# Edits to a nanobody designed against ribosomal protein eL31

Target, large ribosomal subunit protein eL31 from Adineta steineri: MVNTKTKKGESGSSKKQITNEVVTREYSVNLHKRLHGVAFKKRAPRAVKELKKFAEKMMKTPDVRIDSKLNKEIWSQGINHVPYRVRVRLARQRNEDEDSPHKLYTLVTFVRVPSFKGLLTANVDNE

Starting nanobody, numbered sequentially rather than by an antibody scheme: QVQLAESGGGLVQAGGSLRLSCAASGRTDDFYRMGWFRQAPGKERDFVAGIYIFTGRPYYADSVKGRFTITRDNYKNTLYLQMDSLKPEDTAVYYCKGREMIGGGYRSEDVWGQGTLVTVSS

A model of the two together, with the target as the first chain:
């Protein structure tokens, strides 16, 4: 008989539980496709908005935070240029803000890469 | 150098409504969470309502849920608190807060406004 003693599956040592809640993944996001039809002056703010939506969709957290360097990378391009594609790291972590009702948040950071060729979604070690 | 300035406080009868505004100046792209807190005389500052800036998802203290509504106008960089069905116990100085990432996202810091007084008379 499988043990039906209902410890409620509390088999979690901290090491065994981290894979579902705390995770880090890298993605390449096609900004050119997501910005199709958007006026040049509006592309940078729209790109940030699209990255936020992407992060919320992938990590299922209402608390999404954009690293300031990523934001600056998108906004500081000359002559309204927004990168066609950006590599980002989405790190879902435990939320230590005591006044927040949600226990997880996602930090989106910029990953500078020389080429996007062959880059796919990658898990990054959380430790 | 982000600064927050509250407005819209005043005297209102119980059961009435008031809308608070919090204008943000400077670079506000680094705020990831904003909210309202209140402090009654002789008491500690209590949480009222918050909003996750990027997802727009609001959350409320139980004492105001259903009566207060927090919203943000991203275009104007202004946070609002619509207060309906006001009670005398809502009397307090209301403070706006923004929480921003610093140090490349590894630290967080709070920015507070100066407060606006709301008085609810019976």
């Amino acid at each position: 008989m499988v043990n039906t003693k209902t410890k409620k599956g509390e088999s979690g040592s901290s090491k065994k539980q981290i894979t579902n809640e705390v995770v880090t993944r890298e993605y390449s996001v096609n900004l050119h496709k997501r910005l199709h039809g958007v006026a040049f002056k509006k592309r940078a703010p729209r790109a940030v908005k699209e990255l936020k939506k992407f992060a919320e969709k992938m990590m299922k957290t209402p608390d999404v935070r954009i690293d300031s360097k990523l934001n600056k990378e998108i906004w500081s391009q000359g002559i309204n240029h927004v990168p066609y594609r950006v590599r980002v790291r989405l790190a879902r972590q435990r939320n230590e803000d005591e006044d927040s009702p949600h226990k997880l948040y996602t930090l989106v950071t910029f990953v500078r890469v020389p080429s996007f060729k062959g880059l796919l979604t990658a898990n990054v070690d959380n430790e | 150098q982000v600064q927050l300035a509250e407005s819209g406080g005043g005297l209102v009868q119980a059961g009435g409504s008031l809308r608070l505004s919090c204008a943000a100046s400077g670079r506000t792209d680094d705020f990831y969470r904003m909210g309202w807190f209140r402090q009654a005389p002789g008491k500690e500052r209590d949480f009222v309502a918050g909003i996750y800036i990027f997802t727009g998802r609001p959350y409320y203290a139980d004492s105001v849920k259903g009566r207060f509504t927090i919203t943000r106008d991203n275009y104007k960089n202004t946070l609002y608190l619509q207060m309906d069905s006001l009670k005398p116990e809502d009397t307090a100085v209301y403070y706006c807060k923004g929480r921003e990432m610093i140090g490349g996202g590894y630290r967080s810091e709070d920015v507070w406004g100066q407060g606006t007084l709301v008085t609810v008379s019976s």

All structures and binding effects described here were computed, not measured.

1. The first candidate carried D30Q/Y52P/G105F. Binder Y52, in CDR2, had packed against target P62, D63 and H102 and hydrogen-bonded to S100 and H102. D30 had no stable contact, and G105 grazed target D67 and L107. The candidate was predicted to bind worse than the starting template and could not be placed reliably. Proline lacks both the ring surface and the hydroxyl of tyrosine, a plausible cause, although the other edits may have contributed.

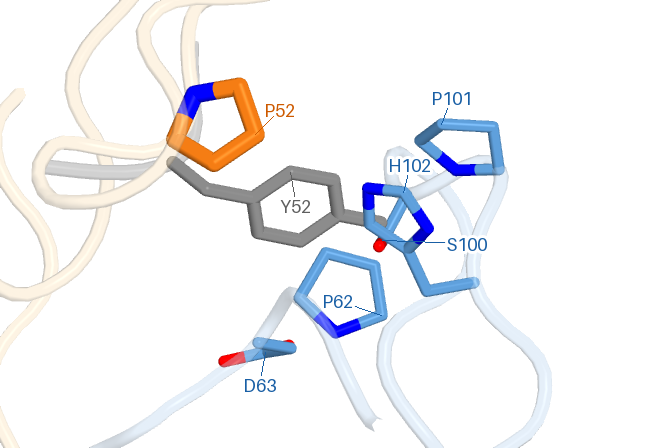
Y52P near target P62, D63, S100 and H102, with the old side chain gray, the new one orange and target residues blue. These views use one predicted model apiece and draw its polar contacts as dashes; some don't hold up in repeat predictions, and the text doesn't count them.

2. T55L/Y59L/R99K altered CDR2 and CDR3. T55 had lain against target E56 and P62 and hydrogen-bonded to the P62 backbone, Y59 had rested on target P101, and R99 had formed a salt bridge with target D97. Predicted affinity was lower, and no dependable pose emerged. The leucines removed a hydroxyl and an aromatic ring, while lysine kept the charge without arginine's flat guanidinium group. Any of these could have mattered.

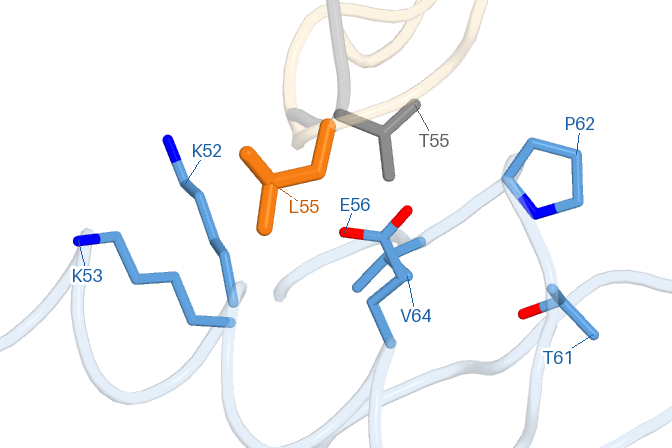
T55L, overlaid on the template's pose, near target E56, P62 and V64.

3. Next came R33N/F54L/Y59N. R33, in CDR1, had paired with target D97 and D99, F54 had packed against target K52, V64, R65 and I66, and Y59 had covered target P101. The modelled interaction got weaker, and the pose was uncertain. Removing two aromatic rings may have cost packing surface, but this could not be separated from the change at position 33.

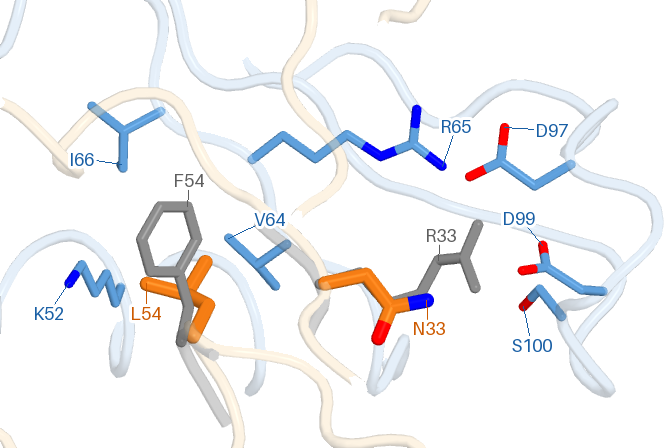
F54L and R33N, overlaid on the template's pose, near target K52, V64, D97 and D99.

4. R33Y/Y52Q/K97N replaced the tyrosine lying on target P62, D63 and H102, along with two basic residues: R33 had bridged to target D97 and D99, and K97 to D99. These edits were expected to reduce affinity greatly, and they left no credible pose. Glutamine can hydrogen-bond but offers no ring for packing, which may explain part of the loss. The charge changes and added bulk at position 33 were also possible causes.

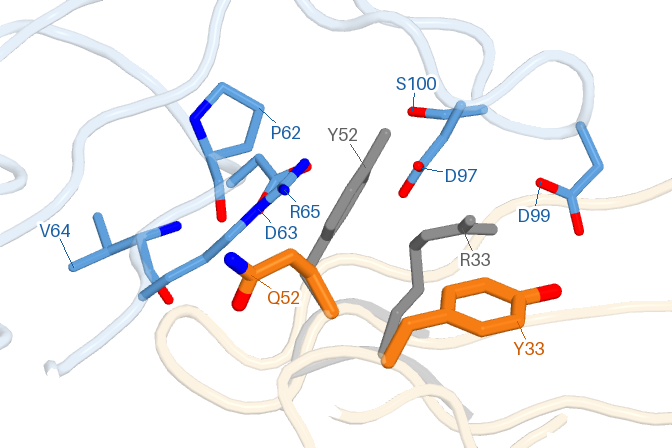
Y52Q and R33Y, overlaid on the template's pose, near target P62, D63, D97 and D99.

5. I53V/G105P involved peripheral positions. I53, in CDR2, had no persistent contact, and G105, in CDR3, only brushed target D67 and L107. This candidate was predicted to bind better and became the template. Neither new residue held a contact, but Y52 gained a hydrogen bond to the target H102 backbone, R99 gained a salt bridge to target D99, and F54 exchanged target R65 for K53. The benefit was presumably indirect, perhaps from proline stiffening CDR3 or valine adjusting CDR2.

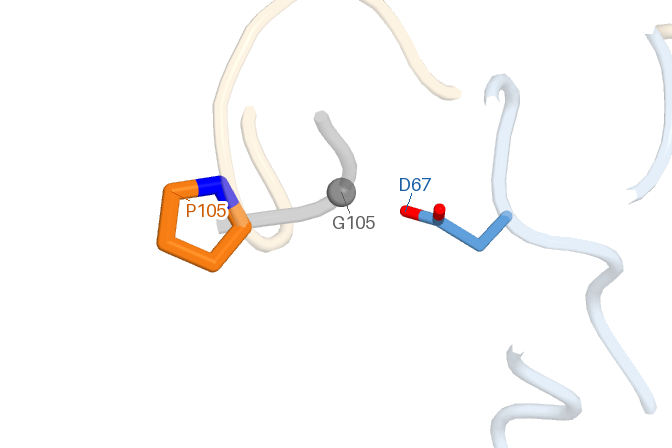
G105P beside target D67.

6. In Y32H/Y106F, the CDR1 residue Y32 had packed on target R65 and hydrogen-bonded to D97, while Y106, in CDR3, had leaned on target L107. Predicted affinity was much lower, with no trustworthy pose. Phenylalanine preserves the ring that met leucine, so suspicion fell mainly on histidine, which may be too short to lie along R65 and still reach D97.

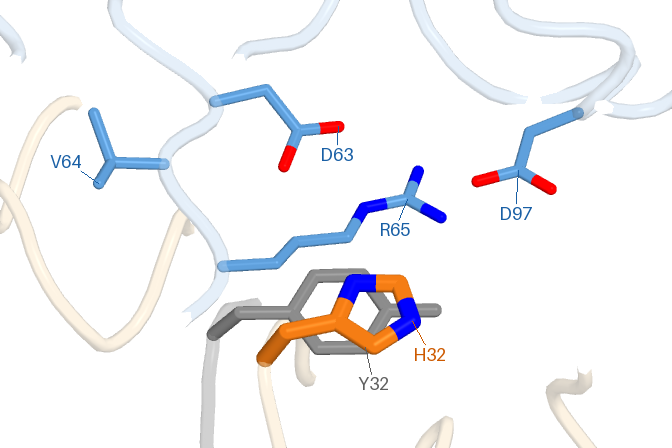
Y32H near target D63, R65 and D97.

7. R27F/Y52W changed a CDR1 arginine with no lasting contact and the tyrosine nestled among target P62, D63, P101 and H102, where it hydrogen-bonded to S100 and the H102 backbone. The modelled interaction got far weaker, and the binding mode was unresolved. Tryptophan is larger and has no hydroxyl, so an aromatic ring alone seemed insufficient here, although R27F was not tested separately.

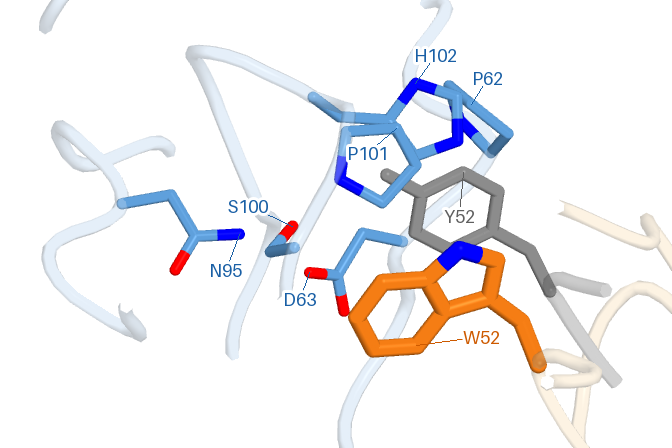
Y52W near target P62, D63, S100, P101 and H102.

8. The next candidate was F54Y/M101L. F54 had packed against target K49, K52, K53 and V64, and M101, in CDR3, against target R65 and L107. It was predicted to bind worse. Y54 kept K52 and V64 but traded K49 and K53 for R65 and I66, L101 retained only R65, and T55 picked up target V64. The added hydroxyl may have suited the nonpolar lysine stems and valine poorly, though the leucine could also have been responsible.

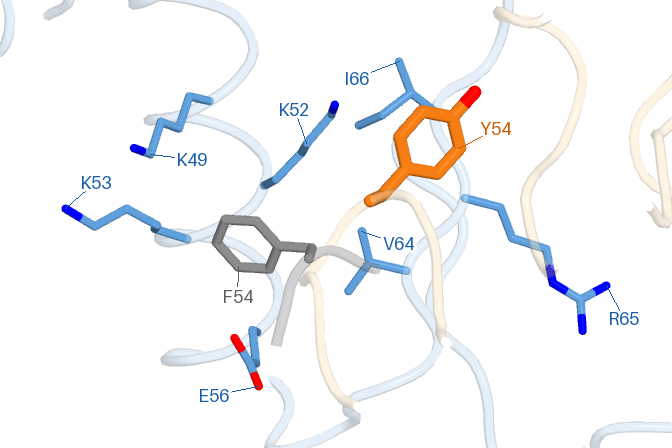
F54Y near target K49, K52, K53, V64, R65 and I66.

9. R57E/Y59Q replaced CDR2 residues that had rested on target P62 and P101, respectively. Predicted affinity was lower. E57 hydrogen-bonded to target H102, and Q59 still touched P101. Y32 gained packing on target D97, while R33 lost its contacts with D97 and S100. The new hydrogen bond may not have repaid the loss of packing on P62 and of the broad ring over P101.

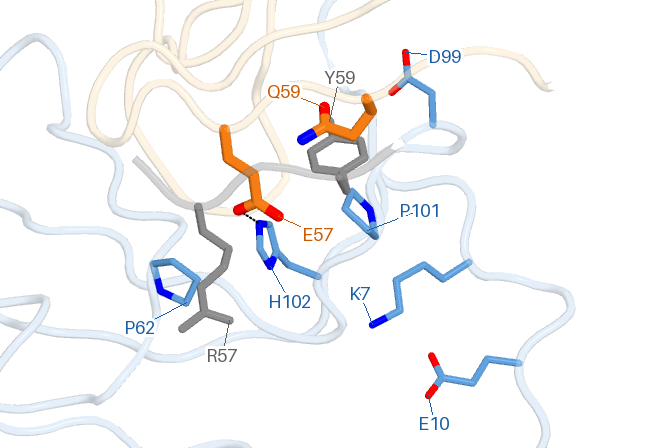
R57E and Y59Q near target P62, D99, P101 and H102.

10. R57T/S108T put threonines in place of the arginine on target P62 and a CDR3 serine that skimmed target R65. The modelled interaction got stronger, and this candidate became the template. T57 kept the P62 contact, whereas T108 had no regular partner. Framework F47 now packed on target D99, and R33 hydrogen-bonded to the target E98 backbone. R33 and K97 lost their salt bridges to D99, and R33 also left S100. A short, neutral side chain apparently sufficed against P62, but neither edit could be credited alone.

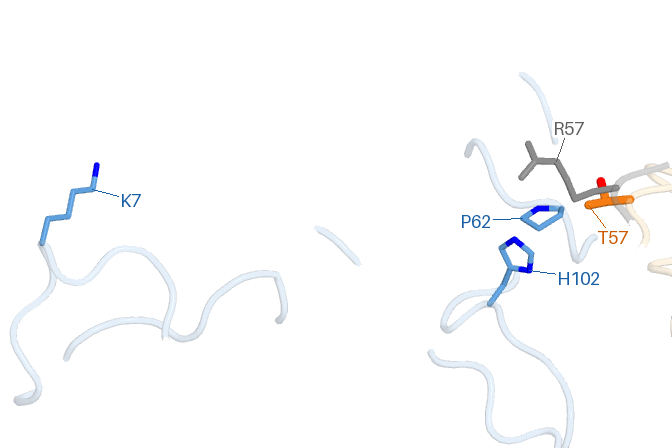
R57T near target P62 and H102.

11. Of the residues changed in F31T/M101V/I102G, only M101 had held steady contacts, with target R65 and L107. Predicted affinity was essentially unchanged, and the template was retained. V101 kept R65 alone, G102 grazed target S68, T31 stayed free, and Y32 added packing on target D63. Methionine's reach to L107 thus seemed dispensable, which pointed more toward F54Y as the liability in candidate 8.

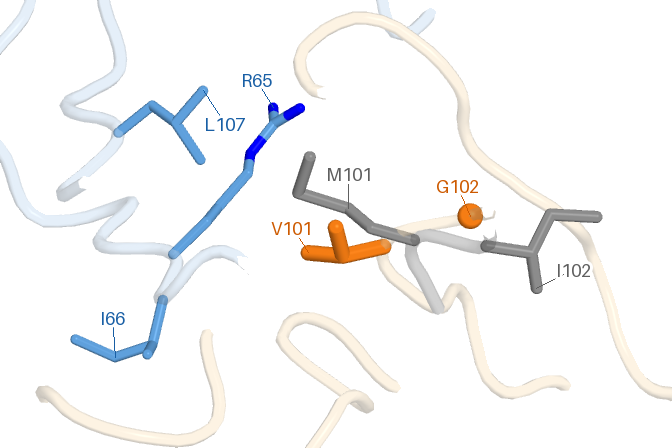
M101V and I102G near target R65, I66 and L107.

12. The edits R33S/M101V/Y106F followed. R33 had packed and formed a salt bridge with target D97 and hydrogen-bonded to the E98 backbone. M101 had touched target R65 and L107, and Y106 had barely reached target Q93. The combination was expected to enhance affinity and was adopted as the template. S33 only brushed D97, V101 stayed on R65, and F106 packed against L107. Phenylalanine may have supplied the hydrophobic contact that methionine gave up, while serine may have eased crowding near D97. The arginine at position 33 was evidently not required, and Y32H now looked still likelier to explain candidate 6.

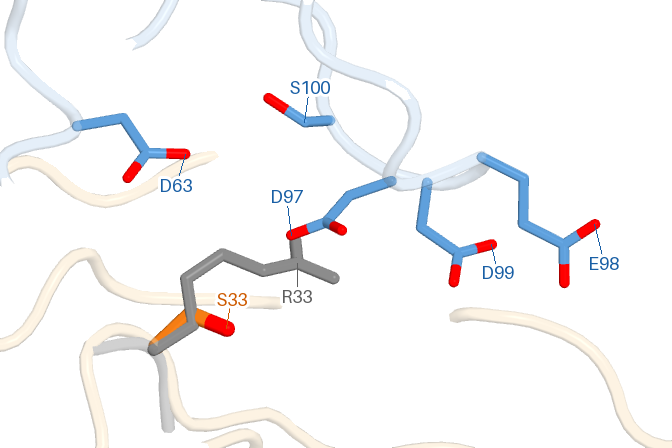
R33S near target D97, E98 and D99.

13. G104D/D110A added one aspartate to CDR3 and removed another. G104 had grazed target D67, and D110 had no stable contact. The candidate was predicted to bind about as well as the template and was not carried forward. D104 lightly touched target S68 and K69, and A110 remained free. R99 gained a salt bridge to target D99, while Y32 lost its packing on D97. Both edited positions seemed too peripheral to matter much.

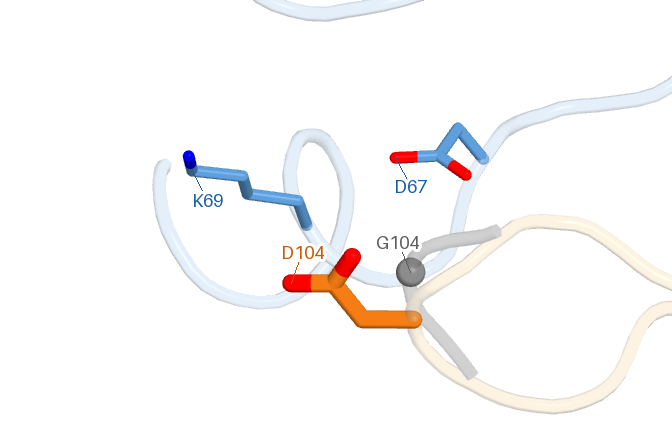
G104D near target D67 and K69.

14. G103P/G104D replaced adjacent CDR3 glycines, each in marginal contact with target D67. Predicted affinity was far lower. P103 brushed target D67 and S68, and D104 brushed K69, changes too small to explain the drop. Since G104D had been tolerated in candidate 13, proline at position 103, or the loss of both glycines together, probably restricted a backbone shape that the loop needed.

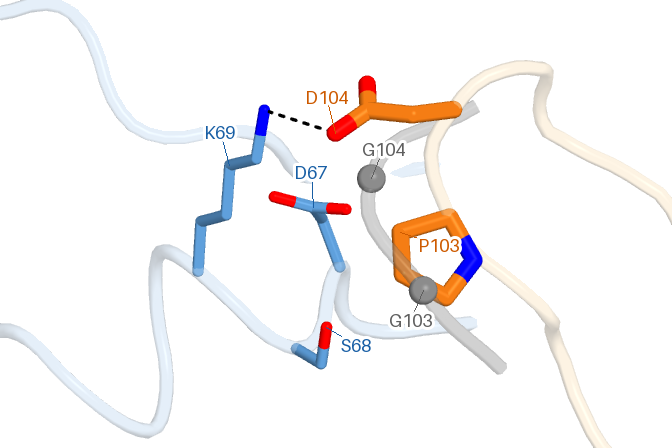
G103P and G104D near target D67, S68 and K69.

15. In I102G/G104D, I102 had been without a steady partner and G104 had just reached target D67. The modelled interaction stayed about the same, so the template stood. Neither new residue held a contact, P105 settled on target D67, and Y32 lost its packing on D97. This second tolerated use of G104D strengthened the case against G103P.

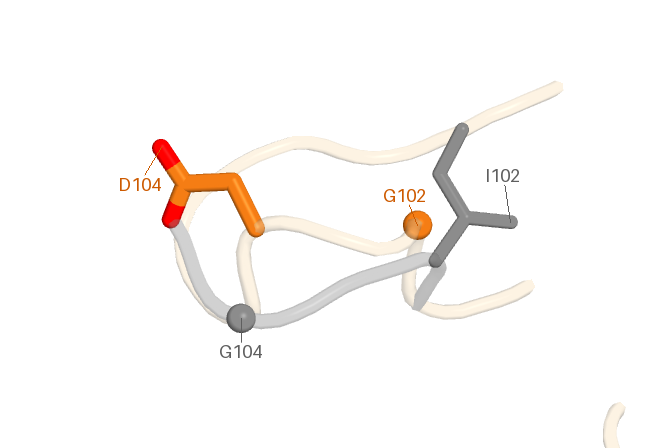
G104D and I102G, with the template overlaid on the new pose and no target residue close enough to draw.

16. Y32M/R99K changed residues that converged on target D97. Y32 had packed against and hydrogen-bonded to both R65 and D97, and R99 had packed on D97 and formed a salt bridge with it. The edits were expected to reduce affinity sharply, and no reliable pose was found. Methionine cannot reproduce tyrosine's hydrogen bonds, and lysine pairs with a carboxylate less extensively than arginine, so both edits may have loosened the hold on D97.

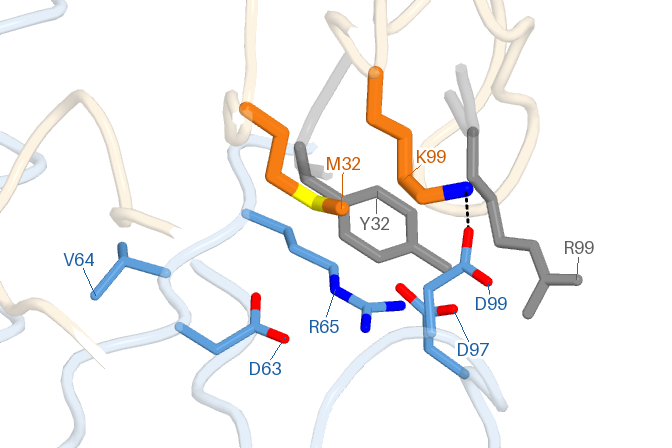
Y32M and R99K near target R65, D97 and D99.

17. Y32D/Y59H replaced the tyrosine spanning target R65 and D97 and the one lying on target S100 and P101. The candidate was predicted to bind much worse, and its placement was uncertain. Aspartate might attract R65, but it has no ring and could repel the nearby D63 and D97. Histidine may also have covered P101 less well.

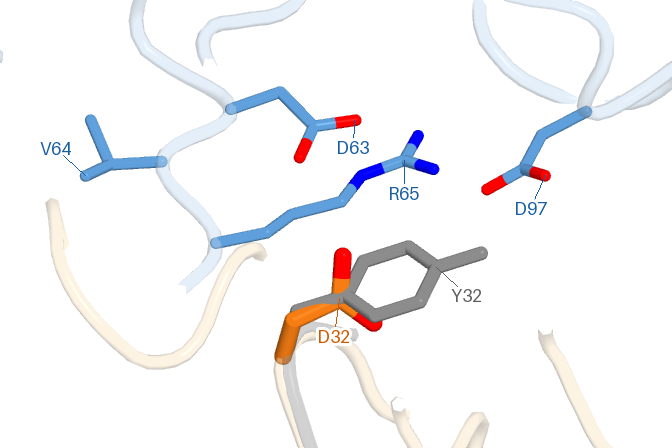
Y32D, overlaid on the template's pose, near target D63, R65 and D97.

The best design was candidate 12, which had accumulated R33S/I53V/R57T/M101V/G105P/Y106F/S108T. Its predicted affinity was much higher than that of the starting nanobody, although confidence in the modelled interface was only moderate.

Final sequence: QVQLAESGGGLVQAGGSLRLSCAASGRTDDFYSMGWFRQAPGKERDFVAGIYVFTGTPYYADSVKGRFTITRDNYKNTLYLQMDSLKPEDTAVYYCKGREVIGGPFRTEDVWGQGTLVTVSS

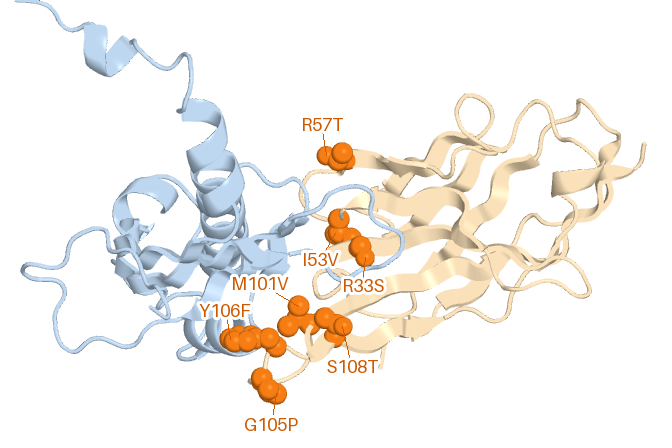
The final complex, with the target pale blue, the binder pale orange and side chains that differ from the start shown as orange spheres.

On this target, the predictions favored tyrosines that both pack and hydrogen-bond: binder Y32 between target R65 and D97, and Y52 against target P62, D63, S100 and H102. They also favored phenylalanine at binder position 54 against target K52, K53 and V64, tyrosine at 59 over target S100 and P101, and arginine at 99 paired with target D97. Small threonines at 55 and 57 suited target P62, with T55 hydrogen-bonding to its backbone. Nonpolar V101 and F106 met target R65 and L107, and framework F37 and F47 lay against target D99.

The predictions argued against replacing Y32, Y52, F54, Y59 or R99, even with similar residues, and against proline at binder position 103. These preferences were inferred from combined edits, since none was tested alone. More salt bridges were not necessarily favored, as the best design had shed those of R33 and K97, and binder positions 31, 102, 104 and 110 accepted changes with little predicted effect.